Engineer: The target is an IS200-like transposase protein from Cyanophyceae, possibly a single domain of it. The site is a beta strand and the long loop that follows, and the binder is a 69-residue minibinder.

Target sequence: MALWRLYYHLIWATKERQPLITCDRETQLYSYIIGKADELGSIIHAIGGVENHIHLVASIPPKLSISDFVQNIKGSSAHYLNHLSSEQDAFGWQRGYGVFSLVFLLLSQYILTFSYQVR

Starting binder: EQPVLDVLLHFDDEDAEDLVDIMSEEVKKIIKKHKVRVVISLESDKKSEKLVELFQKFAKEILEALENN

Here is the predicted structure of the unmutated complex.
């Protein structure tokens, strides 16, 4: 149980940006993600979105990578929704995610740094 | 004491254009509200010209937003 001061803003979309987060699914999905994040030792501070993408504000323990957190949430939530009801379109997430956070530094402003790496 | 907006795009798929559009919109909202220095990074498991082009598009949009702020 570690205290975390970083808040990650995570964003990812449904497969092909299809409107898969219906009103019926939204409550089930968000409740599931909150519980799964807790199981991973993480905290969801805010969750929301629209029918084709999701926004999370989360604290993630330092030993868990953001990539592993996202993969776990995406995989388990899609599995959960697909096995919860067989009557709706299959639920799937698009690959990839975006994340941002704010950090205070004493540096020059308006510097944009580009980097690209293959892992 | 200038805040840094640290932005990471993790693309596992060359068809991540929708994510770029969503992230660009959200980052621009922050730039309009705060004076920030922006750091942008791309992580991918694949070498791809398409992913580089998407990242360059994203970077160009963010640069333009910073210039207009």
């Amino acid at each position: 149980m570690a205290l975390w001061r970083l808040y990650y803003h995570l964003i990812w979309a449904t497969k092909e940006r299809q409107p898969l987060i219906t009103c019926d699914r939204e409550t089930q999905l968000y409740s599931y993600i909150i519980g799964k994040a807790d199981e991973l030792g993480s905290i969801i501070h805010a969750i929301g979105g629209v029918e084709n993408h999701i926004h999370l504000v989360a604290s993630i323990p330092p030993k868990l990578s953001i990539s592993d957190f996202v993969q776990n949430i995406k995989g388990s939530s899609a599995h959960y929704l697909n096995h919860l009801s067989s009557e709706q379109d299959a639920f799937g997430w698009q690959r990839g995610y975006g994340v941002f956070s704010l950090v205070f530094l004493l540096l020059s402003q308006y510097i944009l740094t580009f980097s690209y790496q293959v892992r | 004491e200038q805040p840094v907006l640290d932005v990471l795009l993790h693309f596992d798929d060359e068809d991540a254009e929708d994510l770029v559009d969503i992230m660009s919109e959200e980052v621009k909202k922050i730039i309009k509200k705060h004076k920030v220095r922006v750091v942008i990074s791309l992580e991918s498991d694949k070498k791809s010209e398409k992913l580089v082009e998407l990242f360059q598009k994203f970077a160009k949009e963010i640069l333009e937003a910073l210039e207009n702020n």

How do they meet?

Analyst: The binder's first strand pairs with target Y97 through V103, its first helix lies against target I11 and R17, and its second strand follows the target's tail. All structures and outcomes here come from a structure prediction model, with no experimental check.

Engineer: We begin with E1->M, R37->F and V52->Y in the binder. E1 rests on target L106, R37 grazes Y110 and I111, and V52, in the second helix, meets Y116.

Analyst: Predicted binding is about the same, so the starting design remains our template. M1 adds target F104 and F37 settles against Y110, but Y52 hardly reaches Y116. The gains and loss may cancel.

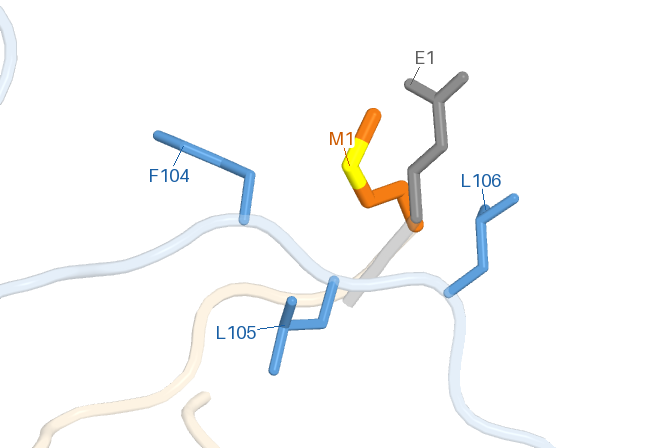
E1->M near target F104, L105 and L106, with the old side chain gray, the new one orange and the target blue. Throughout, dashed lines are the polar contacts of just the one model drawn; the text counts only contacts that most of the models share.

Engineer: What about K35->F and V38->L? Loop residue K35 has no steady contact, while V38, on the second strand, skims target I111, L112 and T113.

Analyst: The predicted effect is negative. The binder cannot be placed reliably, so no new contacts explain why.

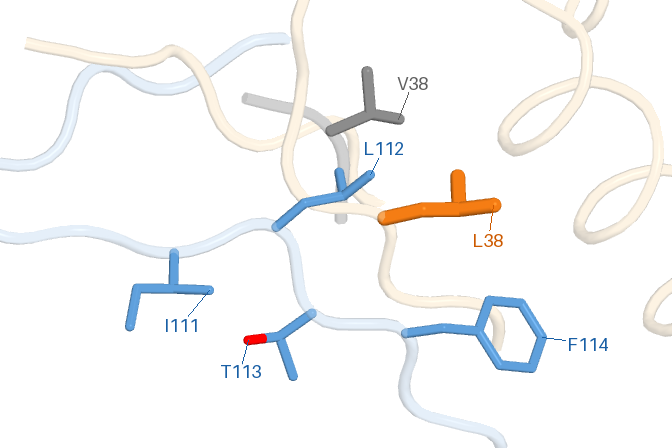
V38->L beside target I111, L112, T113 and F114.

Engineer: Then F11->Y on the first strand and S48->I in a loop? They lightly touch target G96 and Y116, respectively.

Analyst: Predicted binding is weaker, with no dependable pose. The added hydroxyl or the bulkier loop residue might fit poorly.

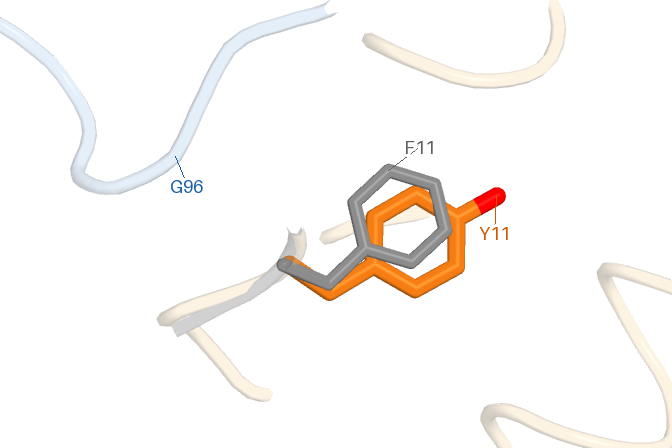
F11->Y near target G96.

Engineer: Suppose K35->F comes with L5->S. On the first strand, L5 lies against target F100 and L102.

Analyst: That pair is predicted to be harmful, and the pose is uncertain. Serine probably gives up leucine's hydrophobic packing, though K35->F could also contribute.

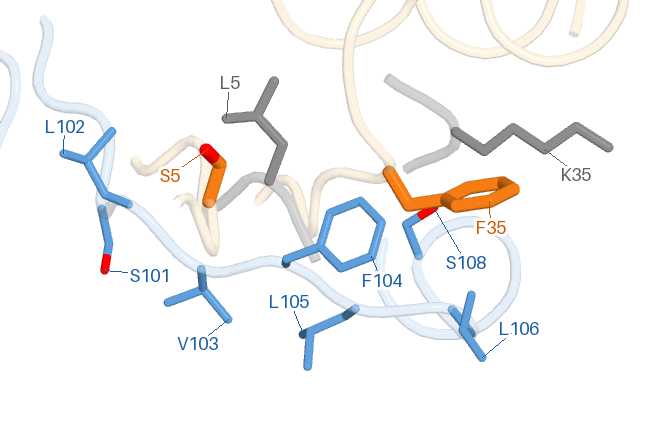
L5->S and K35->F, with target S101 through L106.

Engineer: How do Q2->M, D12->N and F55->L fare? In loops, Q2 brushes target F104 and D12 meets R95. F55, in the second helix, sits on target F114.

Analyst: They weaken predicted binding and leave the placement unresolved. Losing a negative charge beside arginine, or an aromatic partner for phenylalanine, could be responsible.

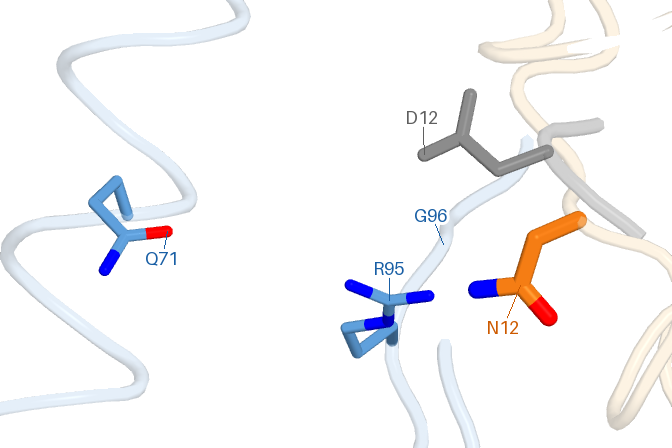
D12->N near target R95 and G96.

Engineer: And L19->Y with V38->L? L19, in the first helix, covers target G96 and Y97, and V38 skims the tail.

Analyst: The predicted effect is negative, and no clear pose emerges. Tyrosine may be too large against the target backbone, but neither swap is tested alone.

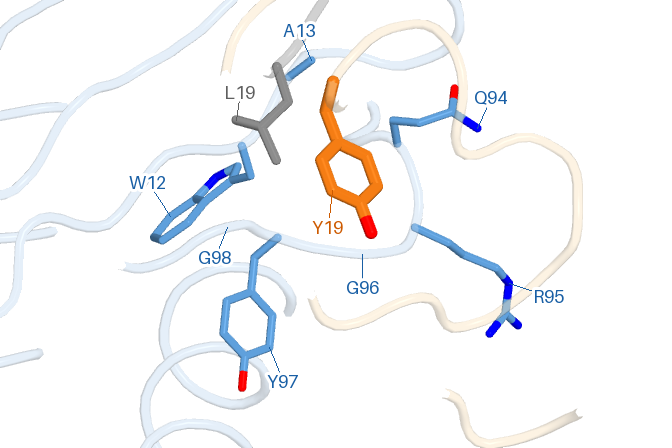
L19->Y beside target G96, Y97 and G98.

Engineer: Take V7->D, L19->I and I30->L. Strand residue V7 and helix residue I30 both touch target F100, with L19 on G96 and Y97.

Analyst: Binding is predicted to weaken. There is no trustworthy pose, but placing a charged aspartate beside phenylalanine is a plausible cost.

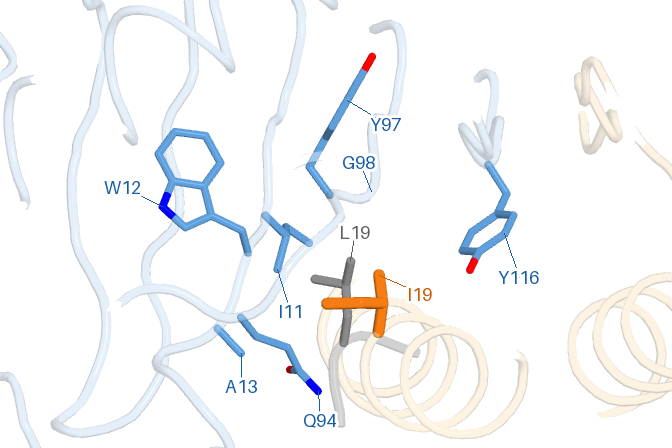
L19->I with target I11, Y97 and G98.

Engineer: What of A16->G in the first helix and V39->N on the second strand? A16 grazes target Q94, and V39 grazes T113.

Analyst: Predicted binding is stronger, and this becomes the template. Neither new residue touches the target steadily, so the contacts do not explain the gain.

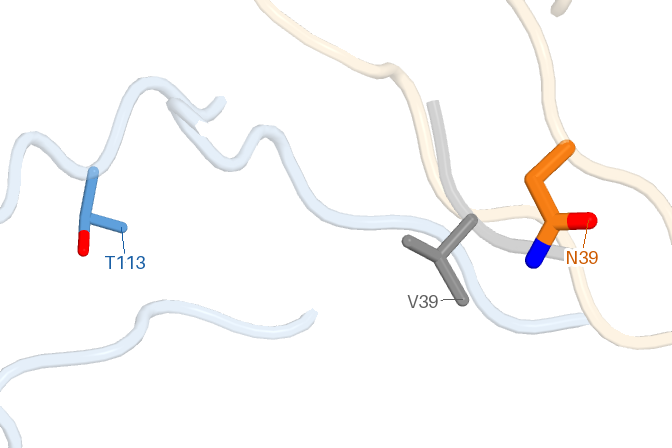
V39->N near target T113.

Engineer: Now P3->L, D6->Q and H10->I. Loop residue P3 lies on target L102 and F104. D6 and H10 form backbone hydrogen bonds with target S101 and Y97, and H10 also leans on Y97.

Analyst: These are predicted to be harmful, leaving no reliable pose. Losing proline's rigidity or histidine's polarity might unsettle the strand pairing.

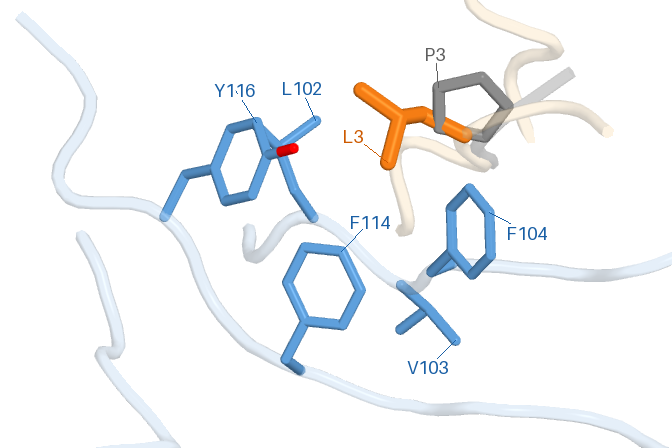
P3->L beside target L102, V103 and F104.

Engineer: How about E1->Q and F11->M? E1 rests on target L106, and F11 only brushes G96.

Analyst: The predicted effect is positive, so both enter the template. The binder shifts, with Q1 grazing target L105 and M11 still brushing G96. Binder P3 and V4 lose their packing on target F104 and L105. Flexible methionine may let the strand settle differently, but the contacts offer no clear reason.

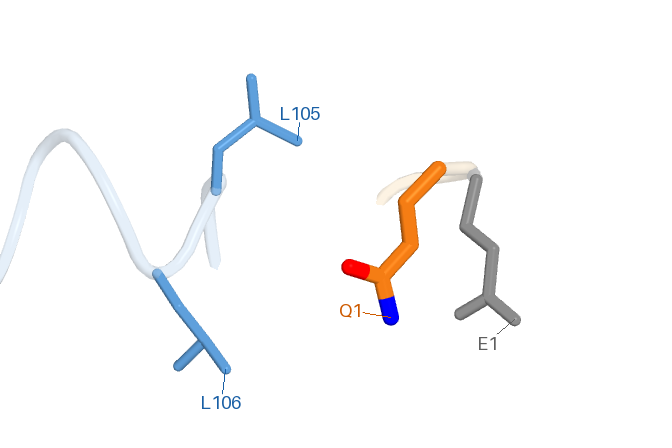
E1->Q near target L105 and L106.

Engineer: This round has Q1->V, H10->F and D15->F. Q1 grazes target L105 and H10 pairs with Y97. Loop residue D15 touches target Q94 and hydrogen-bonds to the backbone of R95 and G96.

Analyst: Predicted binding is weaker. In a shifted pose, V1 reaches target F104, F10 keeps the Y97 contacts, and packing grows elsewhere. F15 still touches target Q94 but cannot make aspartate's hydrogen bonds, which may matter more than the added packing.

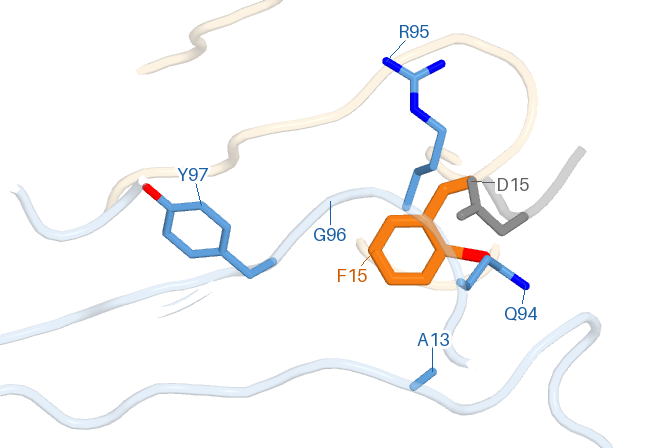
D15->F beside target Q94, R95 and G96.

Engineer: What happens with D12->Y and E26->P? D12 now just skims target R95, while E26, in the first helix, lies against I11 and H55.

Analyst: Predicted binding is far weaker, and the placement is uncertain. Proline lacks the backbone hydrogen a helix needs, so it probably distorts this contact surface, although Y12 may share the blame.

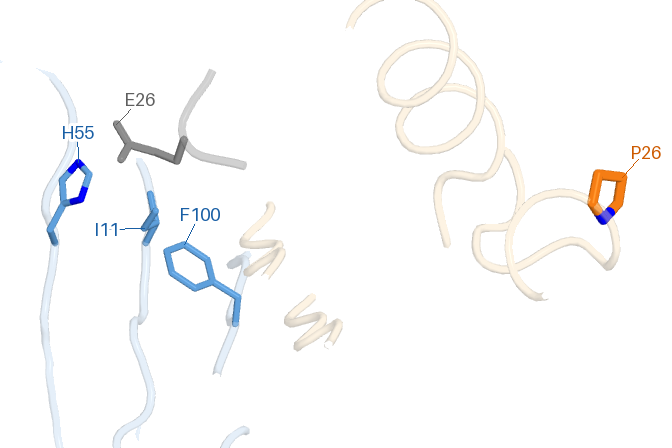
E26->P near target I11, H55 and F100, with the variant laid onto the earlier pose.

Engineer: And Q1->Y with V7->Q? Q1 lightly touches target L105, and V7 sits against F100.

Analyst: The predicted effect is strongly negative, without a dependable pose. Both polar replacements for V7 appear in losing variants, suggesting this position prefers a nonpolar side chain, though neither is isolated.

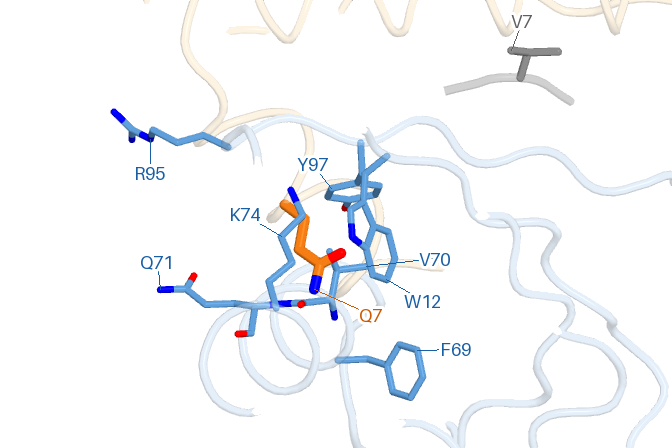
V7->Q with target W12, R95 and Y97, with the variant laid onto the earlier pose.

Engineer: Consider L5->F, D21->Y and D45->N. L5 contacts target F100 and L102, helix residue D21 grazes R17, and loop residue D45 forms a salt bridge with R95.

Analyst: Together they are predicted to be very harmful. F5 and Y21 keep the same partners, but N45 loses steady contact, and binder D15 loses its bond to target G96. Giving up those polar links likely contributes.

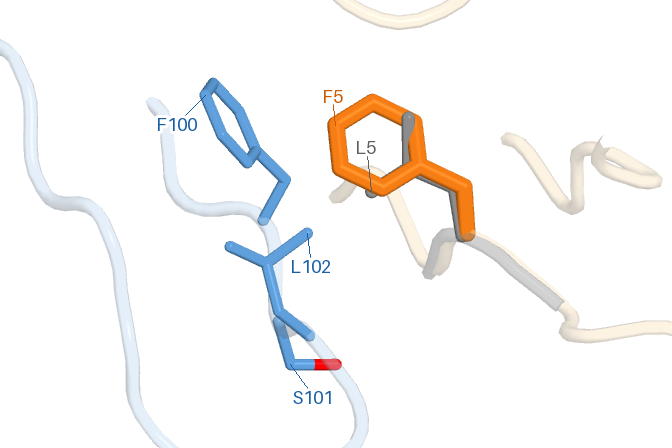
L5->F beside target F100, S101 and L102, with the old binder laid onto the new pose.

Engineer: What about D6->Q, L9->I and I22->L? On the strand, D6 pairs with target S101 and L9 skims Y97 and G98. In the first helix, I22 meets target R17 and H53.

Analyst: Modelled binding weakens. The pose shifts: Q6 keeps its pairing and adds target V103, I9 changes little, and L22 trades R17 for I11. Despite new contacts elsewhere, binder D15 again loses its bond to target G96, a possible cause.

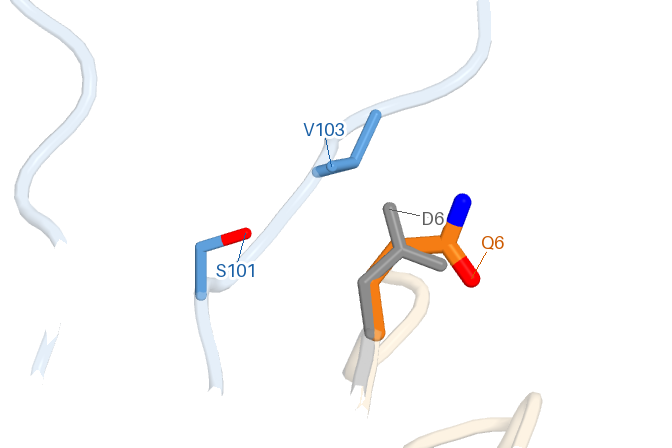
D6->Q near target S101 and V103, with the old binder laid onto the new pose.

Engineer: Then V4->Y and L5->Y? V4 pairs with the backbone of target V103, and L5 lies on F100 and L102.

Analyst: Predicted binding is much weaker. Y4 adds packing against target V103 and L105, and Y5 adds S101, but the binder moves and its D15 loses the G96 bond. Bulky rings may push the strand out of its preferred seating, which would also fit L5->F.

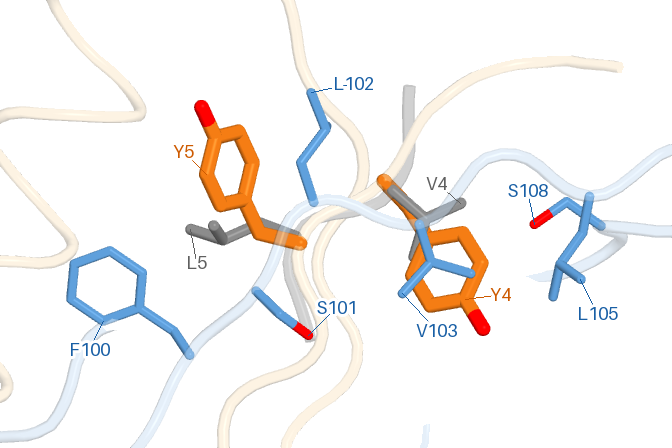
V4->Y and L5->Y along target F100 through V103, with the old binder laid onto the new pose.

Engineer: How do H10->N and L19->I fare? Both old residues lean on target Y97, and H10 also pairs with its backbone.

Analyst: The pair is predicted to be helpful and joins the template. N10 preserves both interactions, and I19 covers target G96 as well as Y97. Binder D18 gains target Q94, and binder M23 gains V99, so the helix may sit more snugly. That suggests L19->I was not the main problem alongside V7->D and I30->L.

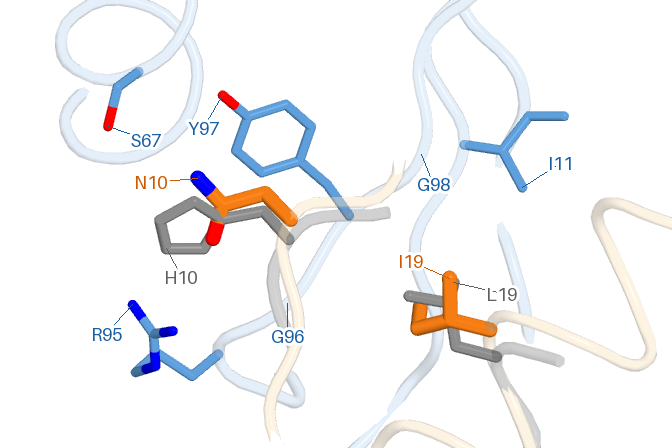
H10->N and L19->I near target G96, Y97 and G98.

Engineer: And I22->L, E53->K and A59->K? I22 now touches target I11, R17 and H53. E53 and A59, in the second helix, have no steady contact.

Analyst: Predicted binding is stronger, and the swaps are kept. L22 holds the same partners, K53 stays clear of the target, and K59 reaches target F114, perhaps using its long hydrocarbon stem. Binder M23 and E26 pick up target F100 as binder V7 leaves it. Binder R37 bonds to the backbone of target Y110, while binder D21 loses a salt bridge to R17. The rearranged packing may explain the gain, but no single swap can take credit.

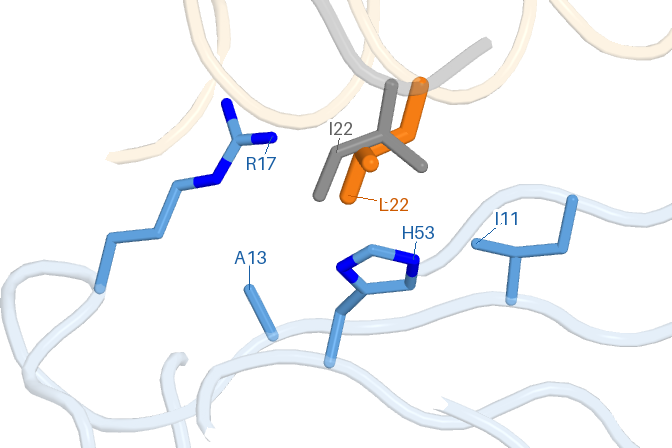
I22->L beside target I11, R17 and H53.

Engineer: Which design is best overall?

Analyst: That one, with far stronger predicted binding than the start and a confidently modelled interface. It carries E1->Q, H10->N, F11->M, A16->G, L19->I, I22->L, V39->N, E53->K and A59->K.

Final binder: QQPVLDVLLNMDDEDGEDIVDLMSEEVKKIIKKHKVRVNISLESDKKSEKLVKLFQKFKKEILEALENN

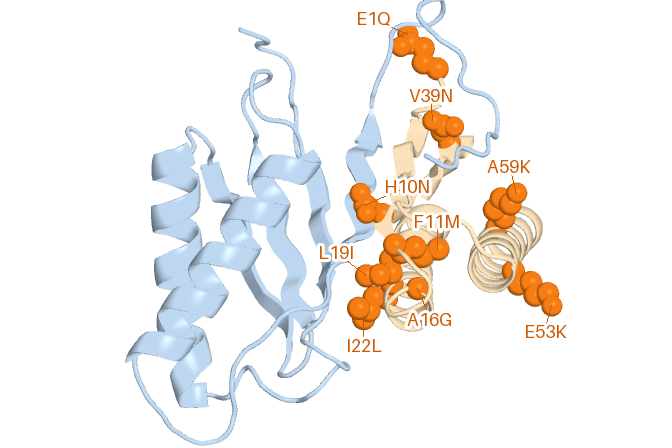
The final complex, with the target pale blue, the binder pale orange and side chains that differ from the start as orange spheres.

Engineer: What does this target want from a binder?

Analyst: The predictions favor a strand whose positions 4, 6, 8 and 10 pair with target V103, S101, V99 and Y97, with leucine at 5 against F100 and L102. Beside it, hydrophobic helix residues I19, L22, M23 and I30 cover the surface around target Y97, I11 and F100, helped by binder E26.

Aspartates suit one edge, where binder D15 bonds to the backbone of target G96 and binder D18 forms a salt bridge with R17. Along the target's tail, binder Q1 and R37 supply hydrogen bonds, L42 and F55 cover target Y116, I40 and K59 meet target F114, and E43 pairs with target R119.

Because the swaps come in groups, the warnings are tentative. The predictions disfavor serine or aromatic rings at binder position 5, polar residues at 7, proline within the first helix, and extra packing bought at the cost of polar links to target R95 and G96.